# A nanobody against a helix-turn-helix protein

A tyrosine stands out among the arginines and lysines at this site on a helix-turn-helix protein from Sphingobacteriaceae. The sequence shown may be one domain of a larger protein, and the binder is a nanobody of 114 residues. Every structure and outcome here comes from computation, and none has been measured in a laboratory.

Target: MNETYRKEMQRIALRIRKVREYKNFSQEYLATKIGISQNAYSKIELGYSKITLDRLFHIAKLLDVDTYELLASKRH

Starting binder: QVQLVESGGGLVQAEGSLRLSCLVSGDVDDLFLMGWYRQAPGKQREFVARIFSGGSTNYADSVRGRFTISKDNSKKTLYLQMGSLQPEDTAVYYCRLEDYPDYWGQGTQVTVSS

Residues are numbered sequentially along each chain, without an antibody numbering scheme. The target's tyrosine is Y22, and its helices also present R11, L14, R15, K18, V19, K23 and E69, with A72 to R75 in a loop. Each variant makes a substitution in the binder and is compared with the running best, initially the starting design.

## Polar side chains in the binding loops

True or false: D99E, in CDR3, is predicted to strengthen binding.

Result: False; predicted binding gets weaker. D99 forms salt bridges with the target's R11 and R15, whereas the variant has no reliable pose. Glutamate keeps the charge but is one carbon longer, which suggests that placement of the charge matters.

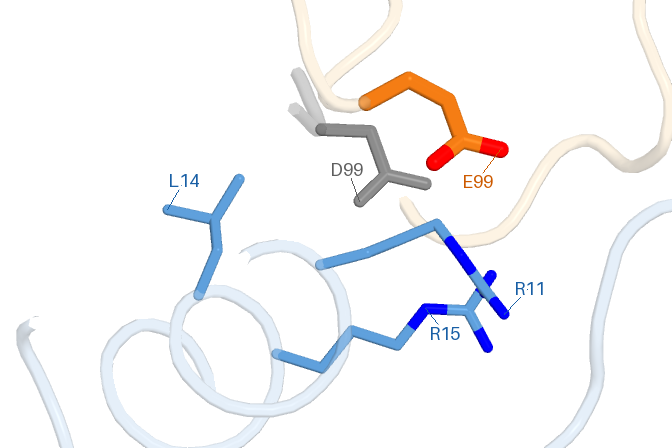
D99E beside target R11, L14 and R15, with the old side chain gray, the new one orange and target residues blue, as in all close-ups. In every panel, a dashed line is a polar contact in that particular model; the text goes by what most predictions agree on, which may be fewer bonds.

Is D29S, in CDR1, expected to weaken or strengthen the association?

Result: Neither, to any clear degree. D29 pairs its charge with target R75, while serine hydrogen-bonds to R15 and rests against S73. The new contacts may offset the lost salt bridge.

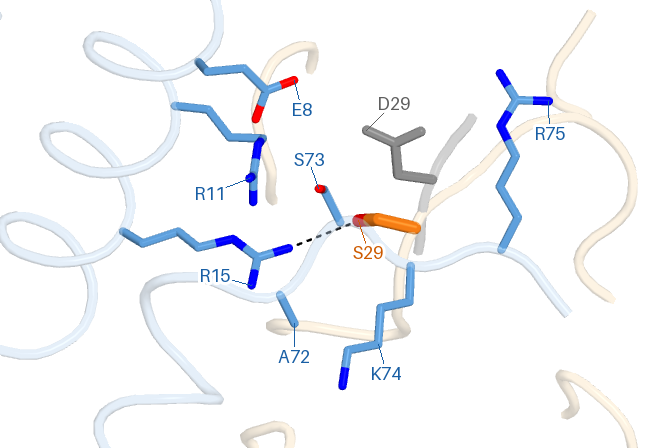
D29S with target R11, R15 and the loop from A72 to R75.

How does S53N, in CDR2, alter modelled recognition of the target?

Result: Recognition is essentially unchanged. S53 only grazes target E69, and asparagine makes no lasting contact, so little seems to be lost. Elsewhere, the binder's Y100 gains packing against target K7.

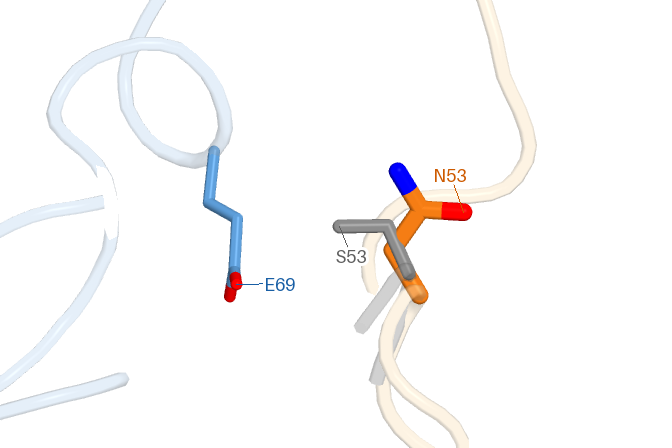
S53N near target E69.

## Aromatic side chains in CDR1 and CDR3

Does F32Q, in CDR1, strengthen predicted binding?

Result: No, it gets much weaker. F32 lies against target R15, and with glutamine the binder finds no convincing placement. An aromatic ring offers arginine a broad, flat surface that a flexible amide probably cannot replace.

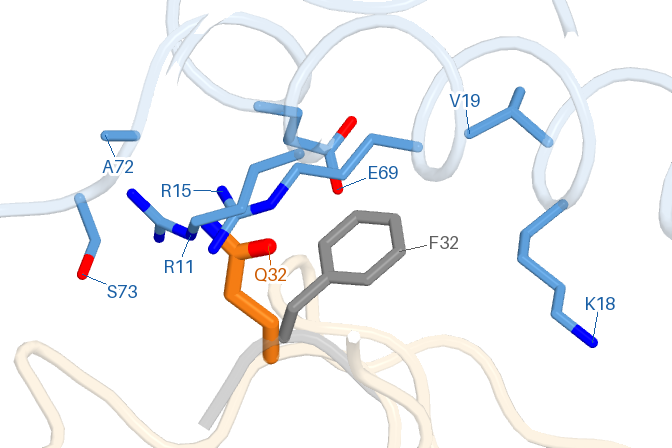
F32Q laid onto the earlier design's pose, with target R15, K18 and V19.

True or false: F32I improves computed binding.

Result: False; it weakens. The packing of F32 on target R15 again gives way to an uncertain pose. Isoleucine is hydrophobic but branched, so both substitutions point to a need for the ring's shape as well as its nonpolar surface.

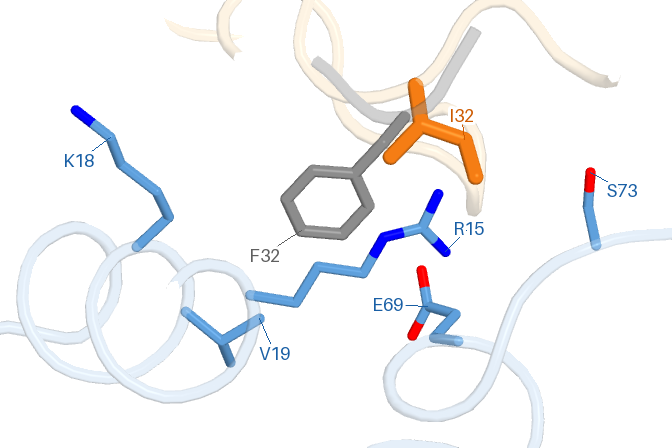
F32I laid onto the earlier design's pose, with target R15, K18 and V19.

Does Y100R, in CDR3, weaken or strengthen the modelled association?

Result: It weakens it. Y100 packs against the target's Q10, R11 and L14, while the arginine variant cannot be placed with confidence. A long, positive side chain is plausibly unwelcome so near target K7 and R11.

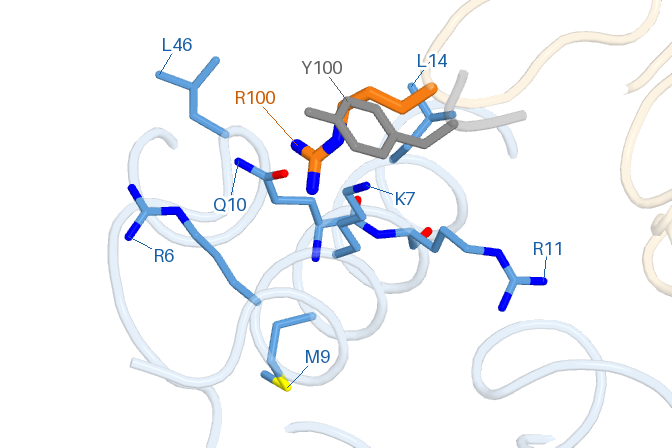
Y100R laid onto the earlier design's pose, with target K7, Q10, R11 and L14.

## CDR2 and the surface around target Y22

How is N58D predicted to affect recognition?

Result: It stays about the same. N58 has no persistent contact, and aspartate settles against target Y22. The added charge finds no salt-bridge partner, which may be why the contact brings no clear gain.

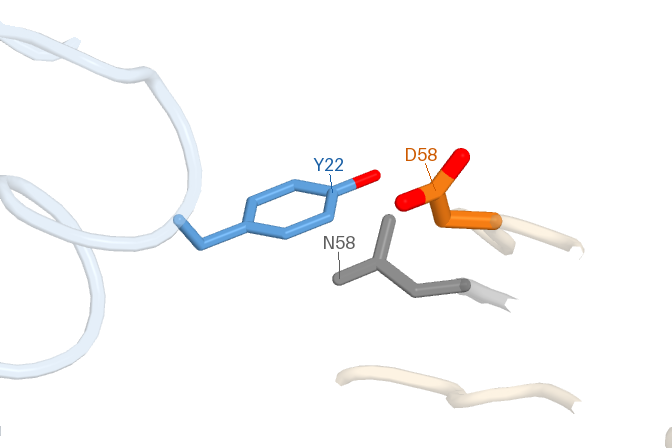
N58D beside target Y22.

Is S56G expected to strengthen binding?

Result: No, binding stays about level. S56 does not engage the target consistently, and glycine merely brushes target Y22. The serine side chain appears to contribute little.

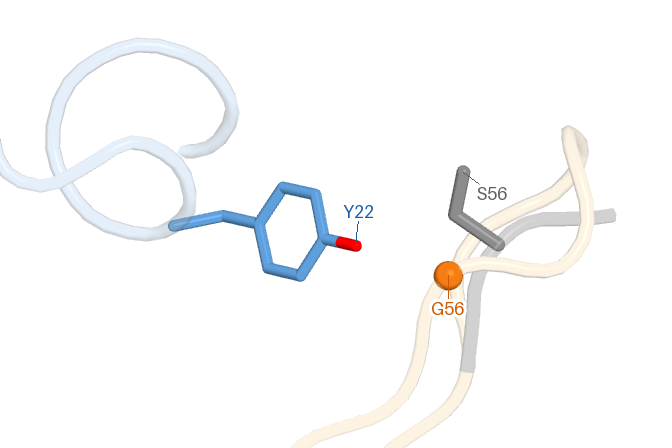
S56G near target Y22.

True or false: S56K strengthens modelled binding.

Result: False; it is essentially unchanged. Where serine has no regular partner, lysine brings a positive charge close to target K23, and the binder's Y100 also picks up target K7. Any repulsion seems mild, perhaps because both lysines can flex.

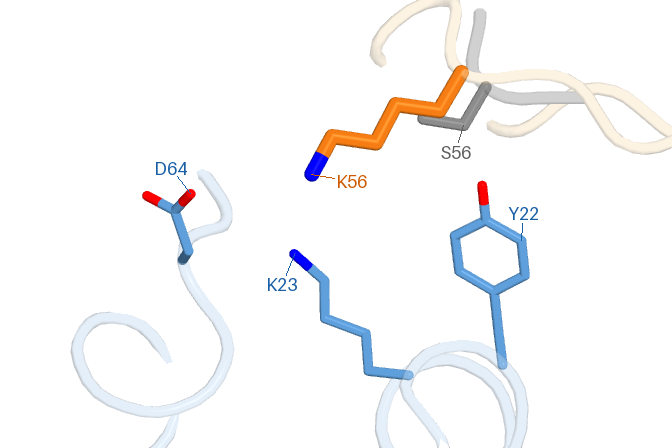
S56K with target Y22, K23 and D64.

Does F52E weaken or strengthen the computed association?

Result: It weakens it. F52 covers the target's V19 and Y22, and the glutamate variant has no dependable pose. Although the site is positive overall, this patch is largely nonpolar and probably a costly place to bury a charge.

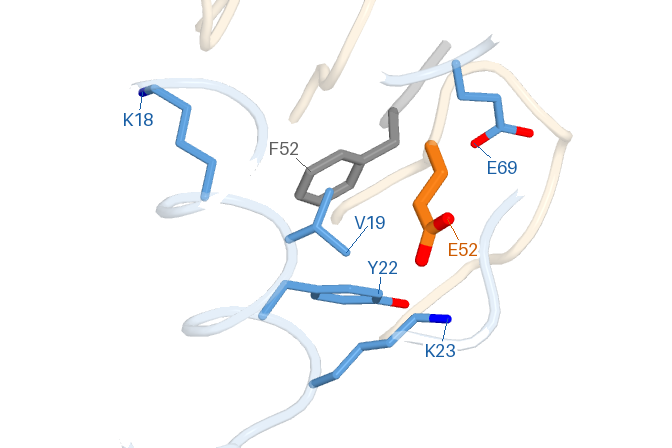
F52E with target K18, V19, Y22 and K23.

How does S56Y alter predicted recognition?

Result: Recognition improves greatly, and this variant becomes the running best. Tyrosine packs against target K23, which serine does not engage, and the binder's D99 gains packing on target R11. A ring can lie along the hydrocarbon stem of a lysine, likely supplying a fit that serine, glycine and lysine do not.

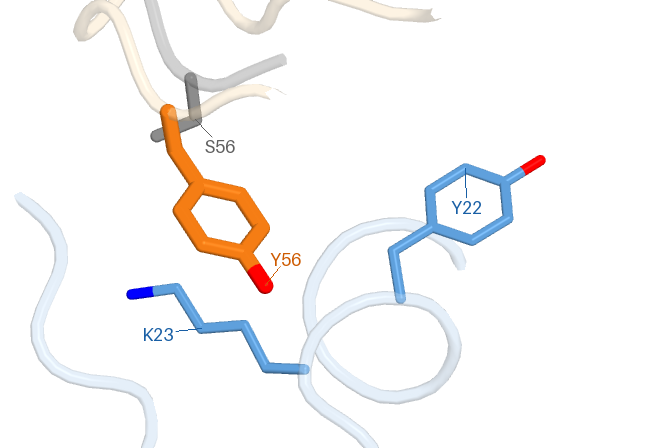
S56Y beside target Y22 and K23.

## CDR3 near target R11 and CDR2 near target E69

Does D99G strengthen the predicted binding of the design carrying Y56?

Result: No, it gets far weaker. Here D99 packs on target R11 and forms a salt bridge with R15, whereas glycine just skims L14. The binder's D29 also loses its salt bridge to target R11, along with an unfavorable approach to E8, and the binder's E98 stops packing on target K18. These wider changes suggest that D99 helps hold other contacts in register.

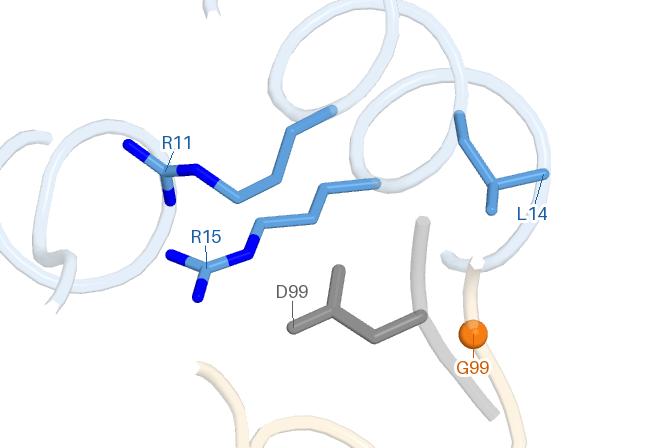
D99G with target R11, L14 and R15.

True or false: Y100D is predicted to strengthen binding.

Result: True; binding improves, and the running best now carries both Y56 and D100. Tyrosine at position 100 touches the target's K7, Q10 and R11, while aspartate keeps only the packing on R11 and forms no salt bridge. Meanwhile the binder's F32 gains contact with target K18. A shorter side chain may let the binder seat better, though the contacts do not establish this.

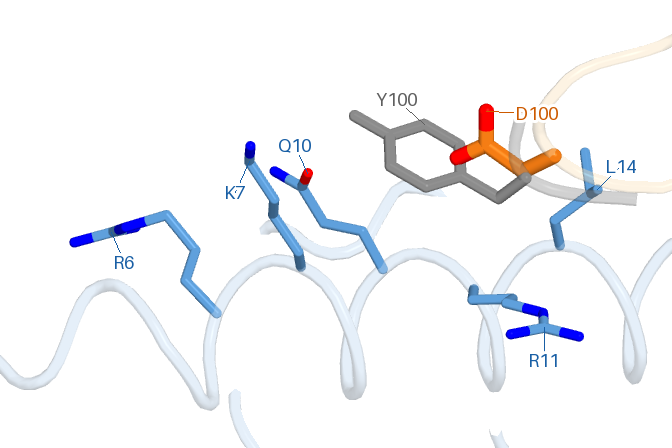
Y100D with target K7, Q10, R11 and L14.

Is D99Y expected to weaken or strengthen the association?

Result: It weakens it sharply. D99 bridges to the target's R11 and R15, and tyrosine leaves the binder without a credible pose. With a longer acid, glycine and an aromatic ring all faring worse, the position seems to need both the charge and the compact size of aspartate.

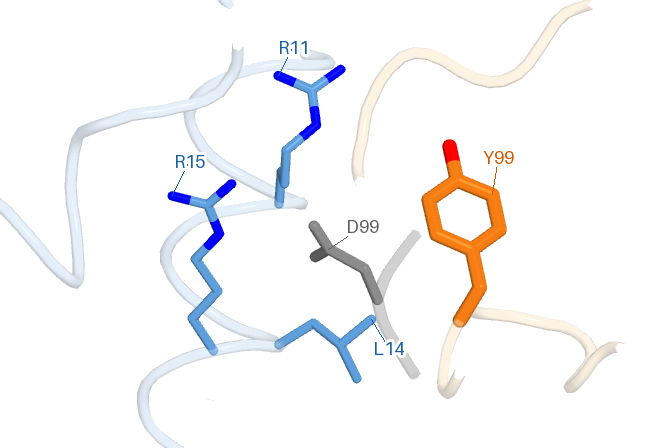
D99Y with target R11, L14 and R15.

How does S53T alter computed recognition?

Result: Recognition worsens. In the running best, S53 hydrogen-bonds to target E69, whereas threonine only packs against it. The extra methyl group may turn the hydroxyl away. Asparagine is tolerated in the starting design, but there serine has no such bond to lose.

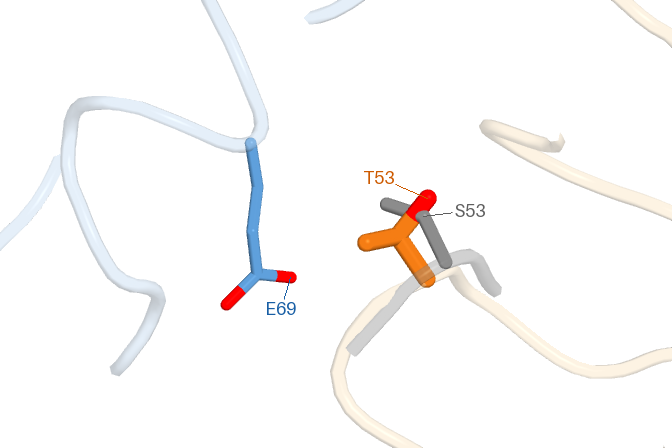
S53T beside target E69.

Does D100S strengthen modelled binding?

Result: No, it stays about the same, and D100 is retained. Serine packs on target R11 just as aspartate does. The advantage over tyrosine therefore probably owes more to small size than to negative charge, which also fits the poor showing of arginine.

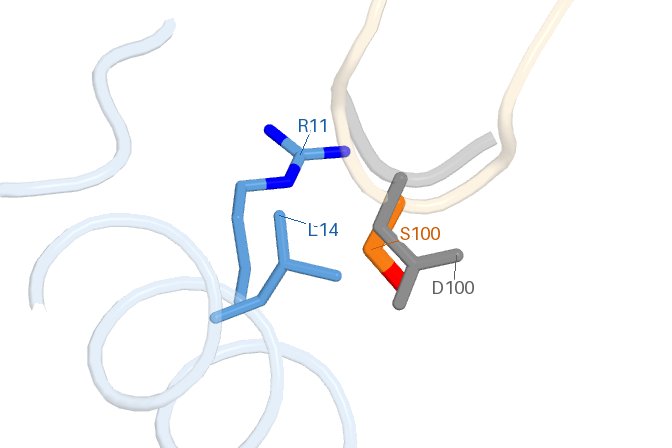
D100S with target R11 and L14.

True or false: G54L strengthens predicted binding.

Result: False; it becomes much weaker. The backbone of G54 hydrogen-bonds to target E69, and no trustworthy pose emerges with leucine. A bulky side chain may block that close approach or disfavor a backbone turn that glycine makes easily.

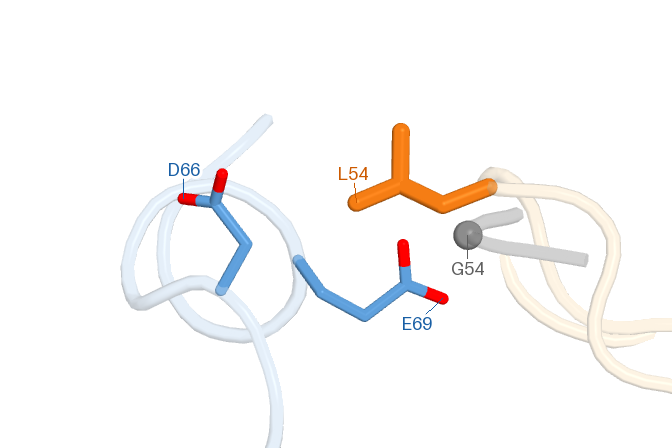
G54L with target D66 and E69.

## The whole interface

The best design overall combines S56Y and Y100D. It is predicted to bind far better than the starting design, with moderate confidence in its modelled interface.

Final binder: QVQLVESGGGLVQAEGSLRLSCLVSGDVDDLFLMGWYRQAPGKQREFVARIFSGGYTNYADSVRGRFTISKDNSKKTLYLQMGSLQPEDTAVYYCRLEDDPDYWGQGTQVTVSS

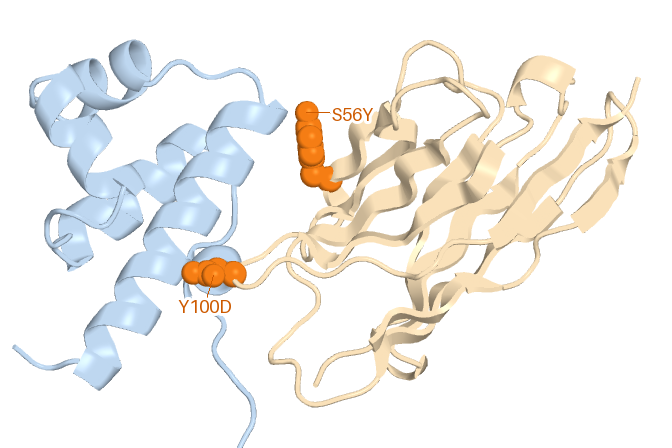
The final complex, with the target pale blue, the binder pale orange and the side chains that differ from the start as orange spheres.

The predictions favor a binder that meets the target's arginines with precisely placed acids. Aspartate at position 99 pairs with target R11 and R15 and outperforms every replacement tried. The binder's D30 reaches the same arginines and its E98 pairs with target K18, though neither is tested by substitution.

They also favor aromatic rings along the target's helical face: F32 against R15, K18 and V19, F52 against K18, V19 and Y22, and Y56 against K23. Beside target E69, small residues are preferred, with the binder's S53 hydrogen-bonding and G54 contributing its backbone. Position 100 does best with a short aspartate or serine, while positions 29 and 58 tolerate the polar alternatives tried.

The changes to avoid, on these predictions, are replacing D99, removing the ring at 32, putting an acid at 52, branching at 53, bulk at 54 and a long positive side chain at 100.